# Editing a minibinder against 5-hydroxyisourate hydrolase

The target was 5-hydroxyisourate hydrolase from Episquamata, or possibly one domain of it.

Target sequence: RSSLLPGREGAARGGTSSARAGGAHAGLSAWIQVASSSEGHHTYLSVHALNVLTGLPATGLAVHLSQLRDPNQAWMELMTSATSTDGRMDKSQLASLQLESGTYKLRFATGEYWQQQGLSSFYPYVEVVFTITKAERKVHVPLLLSPYSYVTYRGS

Starting minibinder sequence: NRLYEELMRLIEQAEKLAESIEDDEDRDMARMLIEIVKDMAERGGPNEEGIRVLIRILRNILRFFEQ

Backbone model:
């Protein structure tokens, strides 16, 4: 289950690259990022889809990411994309969402994916609902997909 | 059975490759794919055609992760 350790904040006090922020005038943008120190609670999400029939990436698979809104139990869509040639959702786009703890859903348009390849799928789509806790700085969600089965798990 | 022996050999080869993958996400995914193939090989005792399909999947896995 998703149970990884809490965020180790960046070394804002330290003297490294971003840690030289105290001495360097990195511009307003860098200061704004530091002023959003609650960002130390956000999580990097990565998503990777593989076509099990071929053993190759699932390219062009449409994916929707949504967050569950309290208390209405309604889903709010955060991002719509398609997997790249390496089967991944763009990490920079995902990072820009600054995901915090909460309940999320990935919806993969698997029926369309297989239909475009001349195959029918038992699943018109696949949804994966998962949680991100404050302890987790990184969450990886792989999808191993065939027309009649799928496997997902919390990756490393 | 020659096909089954080839399948088991490819599984072993794929397991060794997976452990050499530097990227954590790729390594974990390769490991999981290999476990799925092993489960398919064990479950339902595939006929020759089923074994050939599993061999093809493993060969594609090896090619993809060797890049």
């Amino acid at each position: 289950r998703s149970s990884l350790l809490p965020g180790r904040e960046g070394a804002a006090r330290g003297g490294t690259s971003s840690a030289r922020a105290g001495g360097a005038h990195a511009g307003l943008s860098a200061w704004i990022q530091v002023a959003s120190s609650s960002e130390g609670h956000h999580t990097y999400l990565s998503v990777h889809a593989l076509n099990v029939l071929t053993g190759l990436p699932a390219t062009g698979l449409a994916v929707h990411l949504s967050q569950l809104r309290d208390p209405n139990q309604a889903w709010m869509e955060l991002m719509t994309s398609a997997t790249s040639t390496d089967g991944r959702m763009d990490k920079s786009q995902l990072a820009s969402l600054q995901l915090e703890s909460g309940t999320y859903k990935l919806r993969f348009a698997t029926g369309e994916y297989w239909q475009q390849q001349g195959l029918s799928s038992f699943y018109p789509y696949v949804e994966v609902v998962f949680t991100i806790t404050k302890a987790e700085r990184k969450v990886h969600v792989p999808l191993l997909l065939s027309p009649y089965s799928y496997v997902t798990y919390r990756g490393s | 059975n020659r096909l089954y022996e080839e399948l088991m050999r490819l599984i072993e080869q794929a397991e060794k490759l997976a452990e050499s993958i530097e990227d954590d996400e790729d390594r974990d995914m390769a490991r999981m794919l290999i476990e799925i193939v092993k489960d398919m090989a064990e479950r339902g005792g595939p006929n020759e055609e089923g074994i050939r399909v599993l061999i093809r999947i493993l060969r594609n896995i090896l090619r993809f992760f060797e890049q």

All structures and effects on binding described here were computed, so however reasonable they look, they remain unmeasured predictions.

## 1. Glu25Asp

Glu25Asp, in the binder's second helix, improved predicted binding. The starting design could not be placed reliably on the target, so the glutamate had no contacts to compare. The aspartate formed a salt bridge with target Lys138, rested against His140, and hydrogen-bonded to both the side chain and backbone of Ser156. Both acids carry a negative charge, so the shorter side chain probably held that charge in a better position. This variant became the baseline.

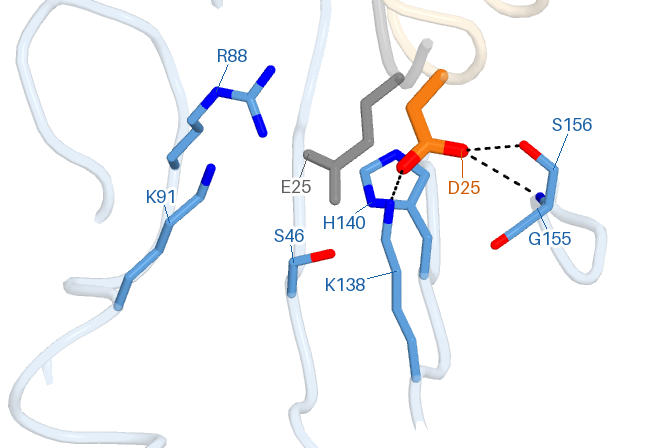
Glu25Asp near target Lys138, His140 and Ser156, with the old side chain gray, the new one orange and target residues blue. Throughout, dashed lines are the polar contacts of just the one model drawn; the text follows the consensus of the predictions, so the two can differ.

## 2. Asn60Leu

Predicted affinity decreased sharply with Asn60Leu in the binder's third helix. The asparagine had hydrogen-bonded to the backbone of target Thr54 and lain against Thr54, Gly55 and Leu56. With leucine, no dependable binding arrangement emerged. Leucine is similar in size but its side chain cannot form hydrogen bonds, which suggested that the polar link mattered. Asn60 stayed.

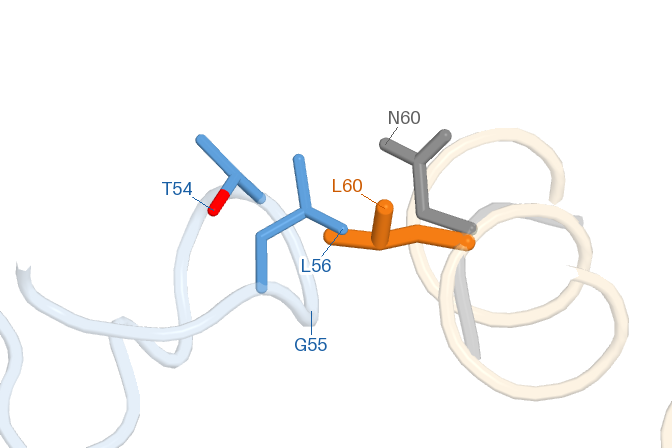
Asn60Leu, superimposed on the baseline complex, beside target Thr54, Gly55 and Leu56.

## 3. Asn60His

Asn60His, at the same site, greatly reduced predicted binding. Again the binder's placement became uncertain. Histidine can donate a hydrogen bond, but its larger, rigid ring may have been unable to reach the backbone of target Thr54 while fitting against Gly55 and Leu56. Polarity alone appeared insufficient, and the edit was dropped.

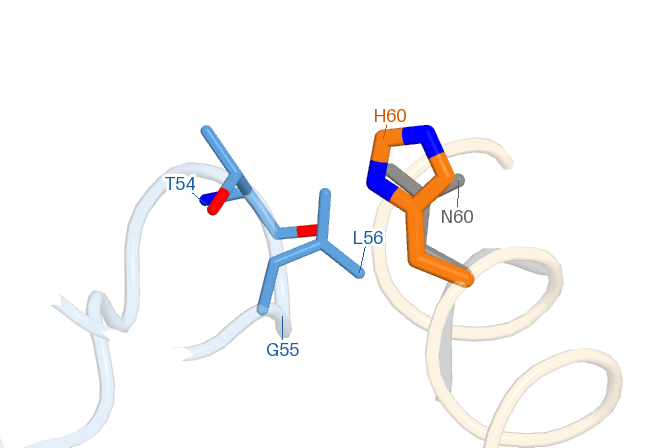
Asn60His, overlaid on the baseline complex, with target Thr54, Gly55 and Leu56.

## 4. Ile57Met

With Ile57Met in the third helix, predicted affinity decreased. The isoleucine had touched target Leu53, whereas methionine met Val52 instead. Binder Leu33 lost its contacts with target Val52 and Gly55, although binder Asp28 gained a hydrogen bond to target Ser156. The longer, more flexible side chain may have disturbed the fit around this target loop. The baseline kept isoleucine.

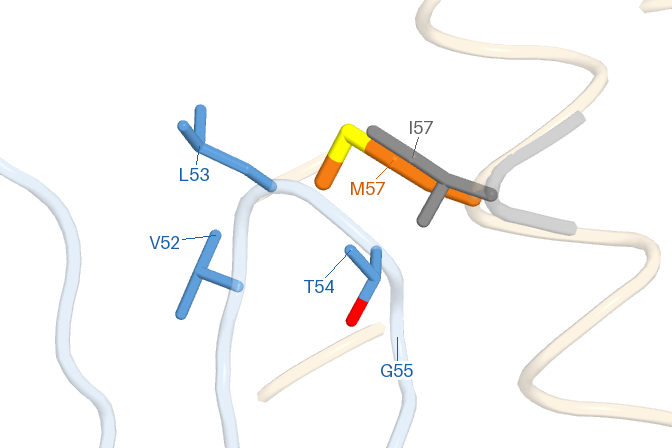
Ile57Met alongside target Val52, Leu53, Thr54 and Gly55.

## 5. Met29Ile

The second-helix edit Met29Ile caused a large drop in predicted affinity. Methionine had nestled against His48, Leu50 and Pro142 on the target's strands, and the variant had no trustworthy bound structure. Isoleucine is also hydrophobic, but it is shorter and branches close to the backbone, so it probably could not follow the same surface. Met29 was retained.

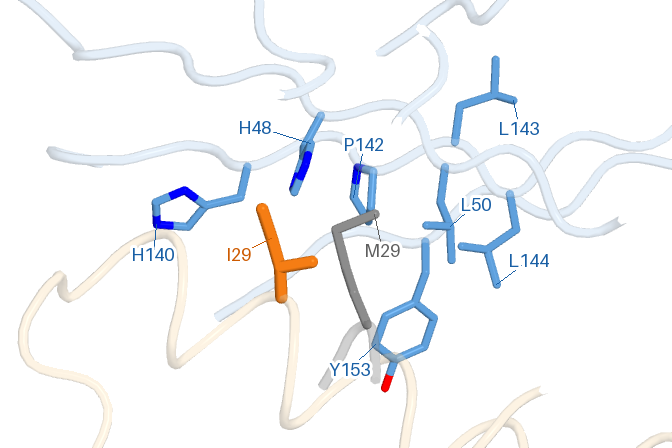
Met29Ile with nearby target residues, including His48, Leu50 and Pro142.

## 6. Leu33Ala

Predicted binding was greatly improved by Leu33Ala in the second helix. Leucine had pressed against target Val52 and Gly55, while alanine only grazed Leu50 and Leu144. New contacts appeared elsewhere: binder Asp28 met target Tyr153, binder Ile61 met target Gly55, and binder Phe64 met target His48.

The likely explanation was that leucine had acted as a spacer, and trimming it let both helices settle against the target. A residue can make contacts of its own while preventing better ones. This variant became the baseline.

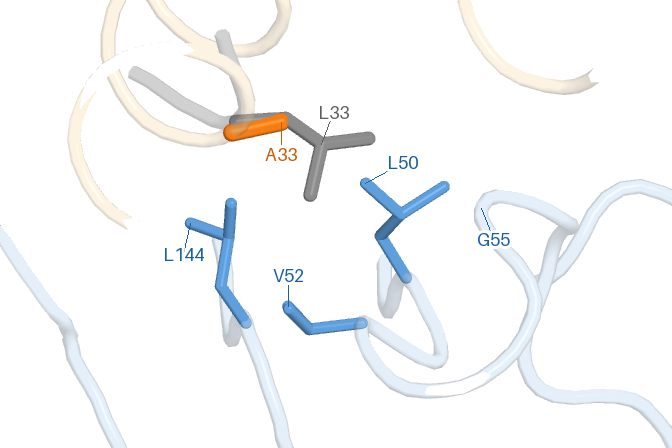
Leu33Ala among target Leu50, Val52, Gly55 and Leu144.

## 7. Asp28Phe

Asp28Phe, also in the second helix, reduced predicted binding. Aspartate had lain against target Tyr153 and hydrogen-bonded to it through the binder's backbone. Phenylalanine still touched the tyrosine, but the hydrogen bond disappeared, as did the contact between binder Met32 and target Val151. The bulky ring may have nudged the helix out of position, though these changes did not establish the cause. The edit was discarded.

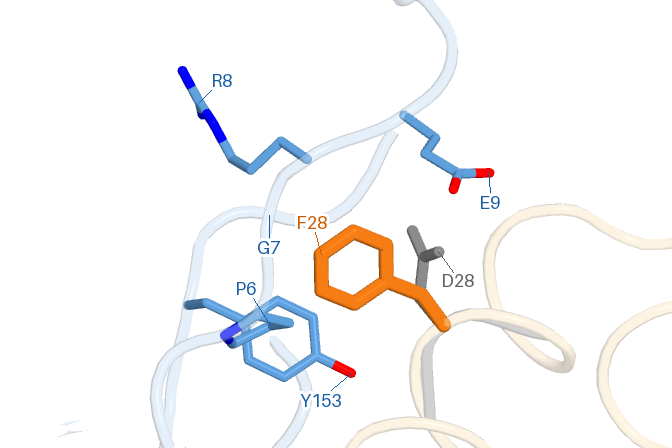
Asp28Phe near target Tyr153 and the stretch from Pro6 to Glu9, with the baseline binder overlaid on the variant's complex.

## 8. Asp25Arg

Predicted affinity decreased when Asp25Arg reversed a charge in the second helix. Arginine kept the contact with target His140 and the hydrogen bond to the Ser156 backbone, and added a bond to Ser46. However, the salt bridge to Lys138 and the bond to the Ser156 side chain were lost, and binder Asp28 parted from target Tyr153. A long, positive side chain seemed poorly suited to a site beside a lysine. Asp25 remained.

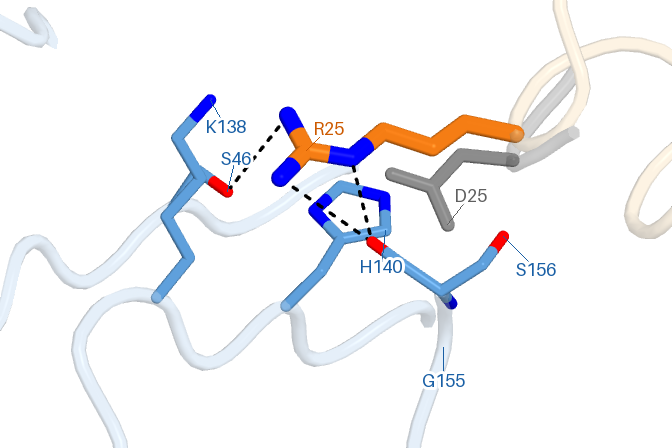
Asp25Arg with target Ser46, Lys138, His140 and Ser156.

## 9. Asn60Leu with Ala33 present

Asn60Leu was tried again, now on the baseline carrying Ala33, and predicted binding was strongly reduced. Here the third-helix asparagine had bonded to the backbone of target Thr54 and touched Gly55 and Leu56. Leucine once more left the complex without a reliable structure. The gain from Ala33 apparently could not make up for losing this polar anchor, so asparagine was kept.

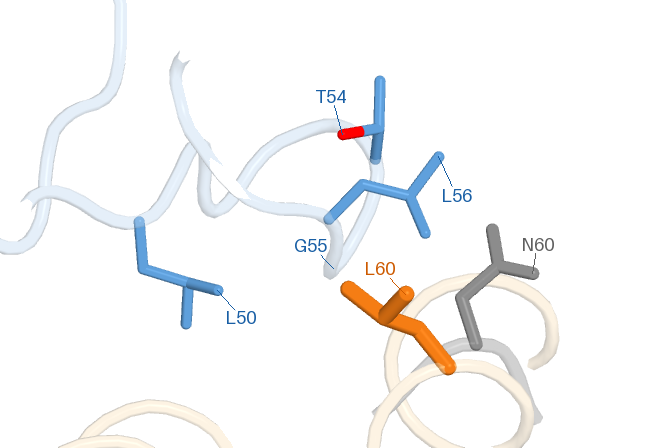
Asn60Leu, superimposed on the baseline complex, near target Leu50, Thr54, Gly55 and Leu56.

## 10. Phe64Tyr

Phe64Tyr, near the end of the third helix, increased predicted affinity. Phenylalanine had rested against target His48 and Pro57. Tyrosine kept those contacts, reached Leu50 and Asp86, and hydrogen-bonded to His48 and to both the side chain and backbone of Asp86. Its hydroxyl group probably suited this mixed surface by engaging polar partners while the ring stayed in place. Although binder Asp28 lost its backbone hydrogen bond to target Tyr153, this variant became the baseline.

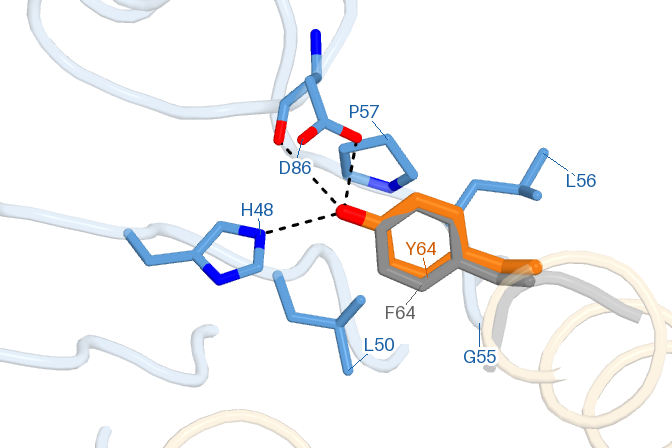
Phe64Tyr beside target His48, Leu50, Pro57 and Asp86.

## 11. Met32Glu

Predicted binding was essentially unchanged by Met32Glu in the second helix. Methionine had touched target Leu144, Val151 and Tyr153, and glutamate kept all but Val151. Its nonpolar stem may have replaced enough of the methionine surface while its charged tip stayed in water. With no clear gain, Met32 remained in the baseline.

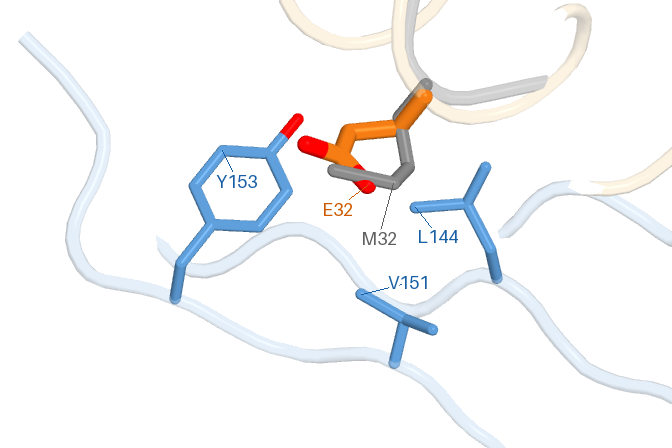
Met32Glu next to target Leu144, Val151 and Tyr153.

## 12. Val53Ile

Val53Ile, in the binder's third helix, left predicted affinity about the same. Neither side chain made a persistent contact with the target, so the extra carbon had no evident partner across the interface. Valine was kept.

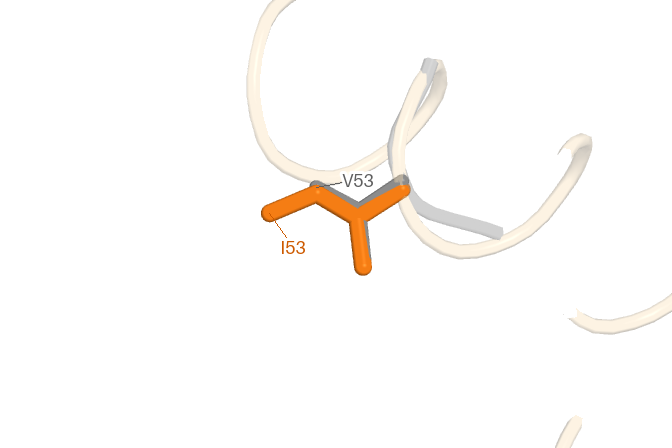
Val53Ile, with no target residue close enough to be drawn.

## 13. Met40Lys

The second-helix edit Met40Lys made little difference to predicted binding. Methionine had only brushed target Val52, and lysine made no lasting contact. Binder Ile36 also lost its contact with Val52, at no apparent cost. Position 40 seemed peripheral enough to accept a charge, but the edit was not carried forward.

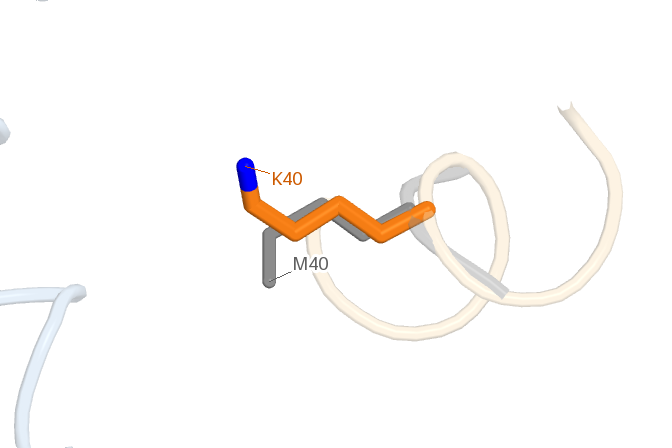
Met40Lys, with the baseline binder overlaid on the variant's complex and no target residue near enough to show.

## 14. Ala33Trp

With Ala33Trp in the second helix, predicted affinity decreased steeply. Where alanine had just reached target Leu50 and Leu144, tryptophan pressed against both, along with Val52, Gly55 and Leu56. The binder shifted on the target. Its Asp28 regained the backbone hydrogen bond to target Tyr153, but its Ile57 and Ile61 lost target Thr54 and Gly55, respectively. The large ring probably wedged the third helix away, consistent with the earlier effect of trimming leucine. Ala33 stayed.

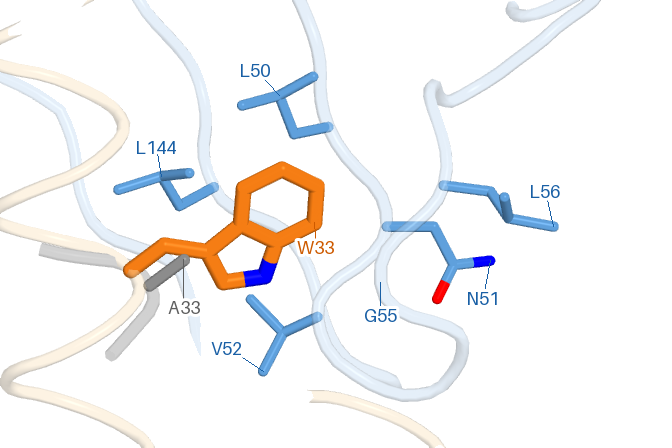
Ala33Trp among target Leu50, Val52, Gly55, Leu56 and Leu144.

## 15. Ile51Leu

Ile51Leu in the third helix had no appreciable effect on predicted binding. Neither isoleucine nor leucine engaged the target consistently, so the change in branching presumably went unnoticed at the interface. The baseline was left as it was.

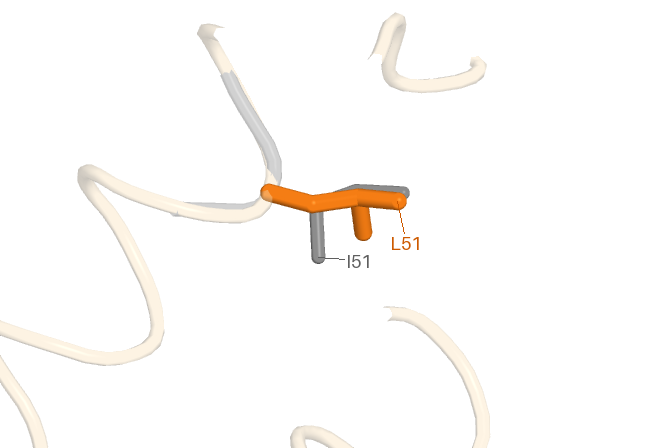
Ile51Leu, with no target residue within drawing distance.

## 16. Ala33Tyr

Ala33Tyr, in the second helix, greatly reduced predicted binding. In place of alanine's light contacts, tyrosine lay against target Leu50, Val52 and Gly55 and hydrogen-bonded to the backbones of Asn51, Val52 and Gly55. Binder Phe65 gained a contact with target Leu50, and binder Asp28 traded its close fit against target Tyr153 for a backbone hydrogen bond. Binder Ile61 lost target Gly55, as it had with tryptophan. Even new hydrogen bonds seemed unable to offset bulk at this position, and alanine was retained.

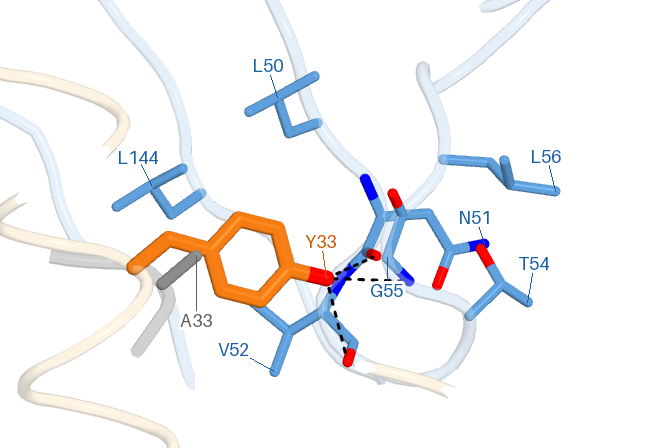
Ala33Tyr near target Leu50, Asn51, Val52 and Gly55.

## 17. Arg63Ala

Predicted affinity held roughly steady with Arg63Ala in the third helix. Arginine had no stable contact with the target, and neither did alanine, so the long, positive side chain appeared dispensable for the modelled interaction. The edit was not adopted.

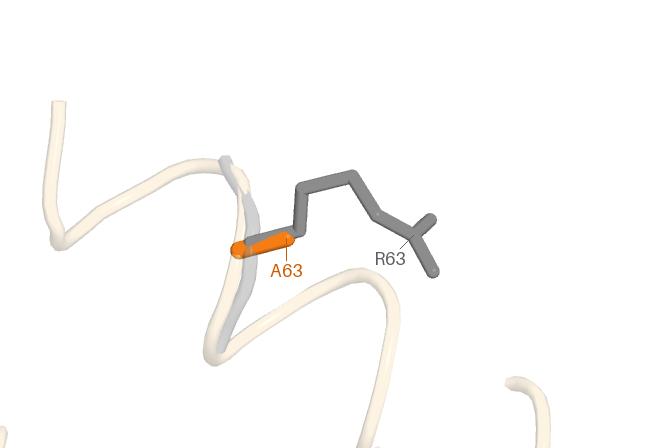
Arg63Ala, with no target residue close enough to appear.

## The resulting design

The best design overall was the tenth variant, which combined Glu25Asp, Leu33Ala and Phe64Tyr. Its predicted binding was greatly improved over the start, and its interface was modelled with confidence.

Final minibinder sequence: NRLYEELMRLIEQAEKLAESIEDDDDRDMARMAIEIVKDMAERGGPNEEGIRVLIRILRNILRYFEQ

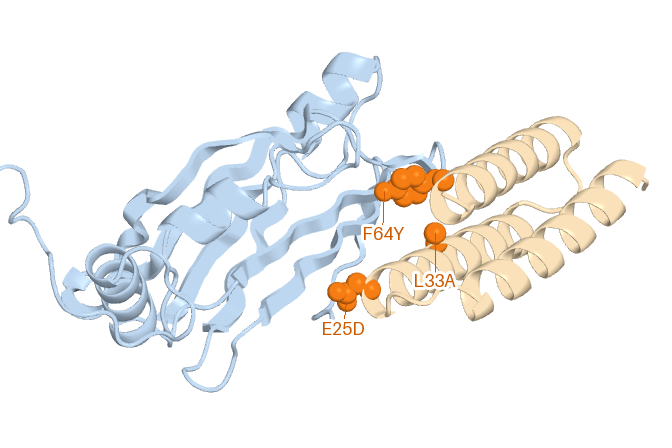
The whole final complex, with the target pale blue, the binder pale orange and the side chains that differ from the start as orange spheres.

## What this target wants from a binder

The predictions favored two helices lying close against the target's strands and loops, held by a hydrophobic center and well-placed polar groups. On the binder's second helix, they favored a short acid at position 25 for target Lys138 and Ser156, and a flexible methionine at 29 for target His48, Leu50 and Pro142. Position 33 did best with alanine, probably because it left room for the surrounding contacts. Binder Asp26 also formed a salt bridge with target Arg88, though it was never varied.

On the third helix, the predictions favored isoleucine at 57 against target Leu53 and Thr54, asparagine at 60 for the Thr54 backbone, and tyrosine at 64 for target His48 and Asp86. Binder Ile36 and Ile61 added nonpolar contacts but were not edited. The substitutions tried at binder positions 32, 40, 51, 53 and 63 were tolerated without a clear benefit.

The predictions argued most strongly against bulk at binder position 33, isoleucine at 29, and leucine or histidine at 60. They also disfavored glutamate or arginine at 25, phenylalanine at 28 and methionine at 57. Overall, they favored side chains that let both helices fit the target together, even when a larger residue would have made more contacts of its own.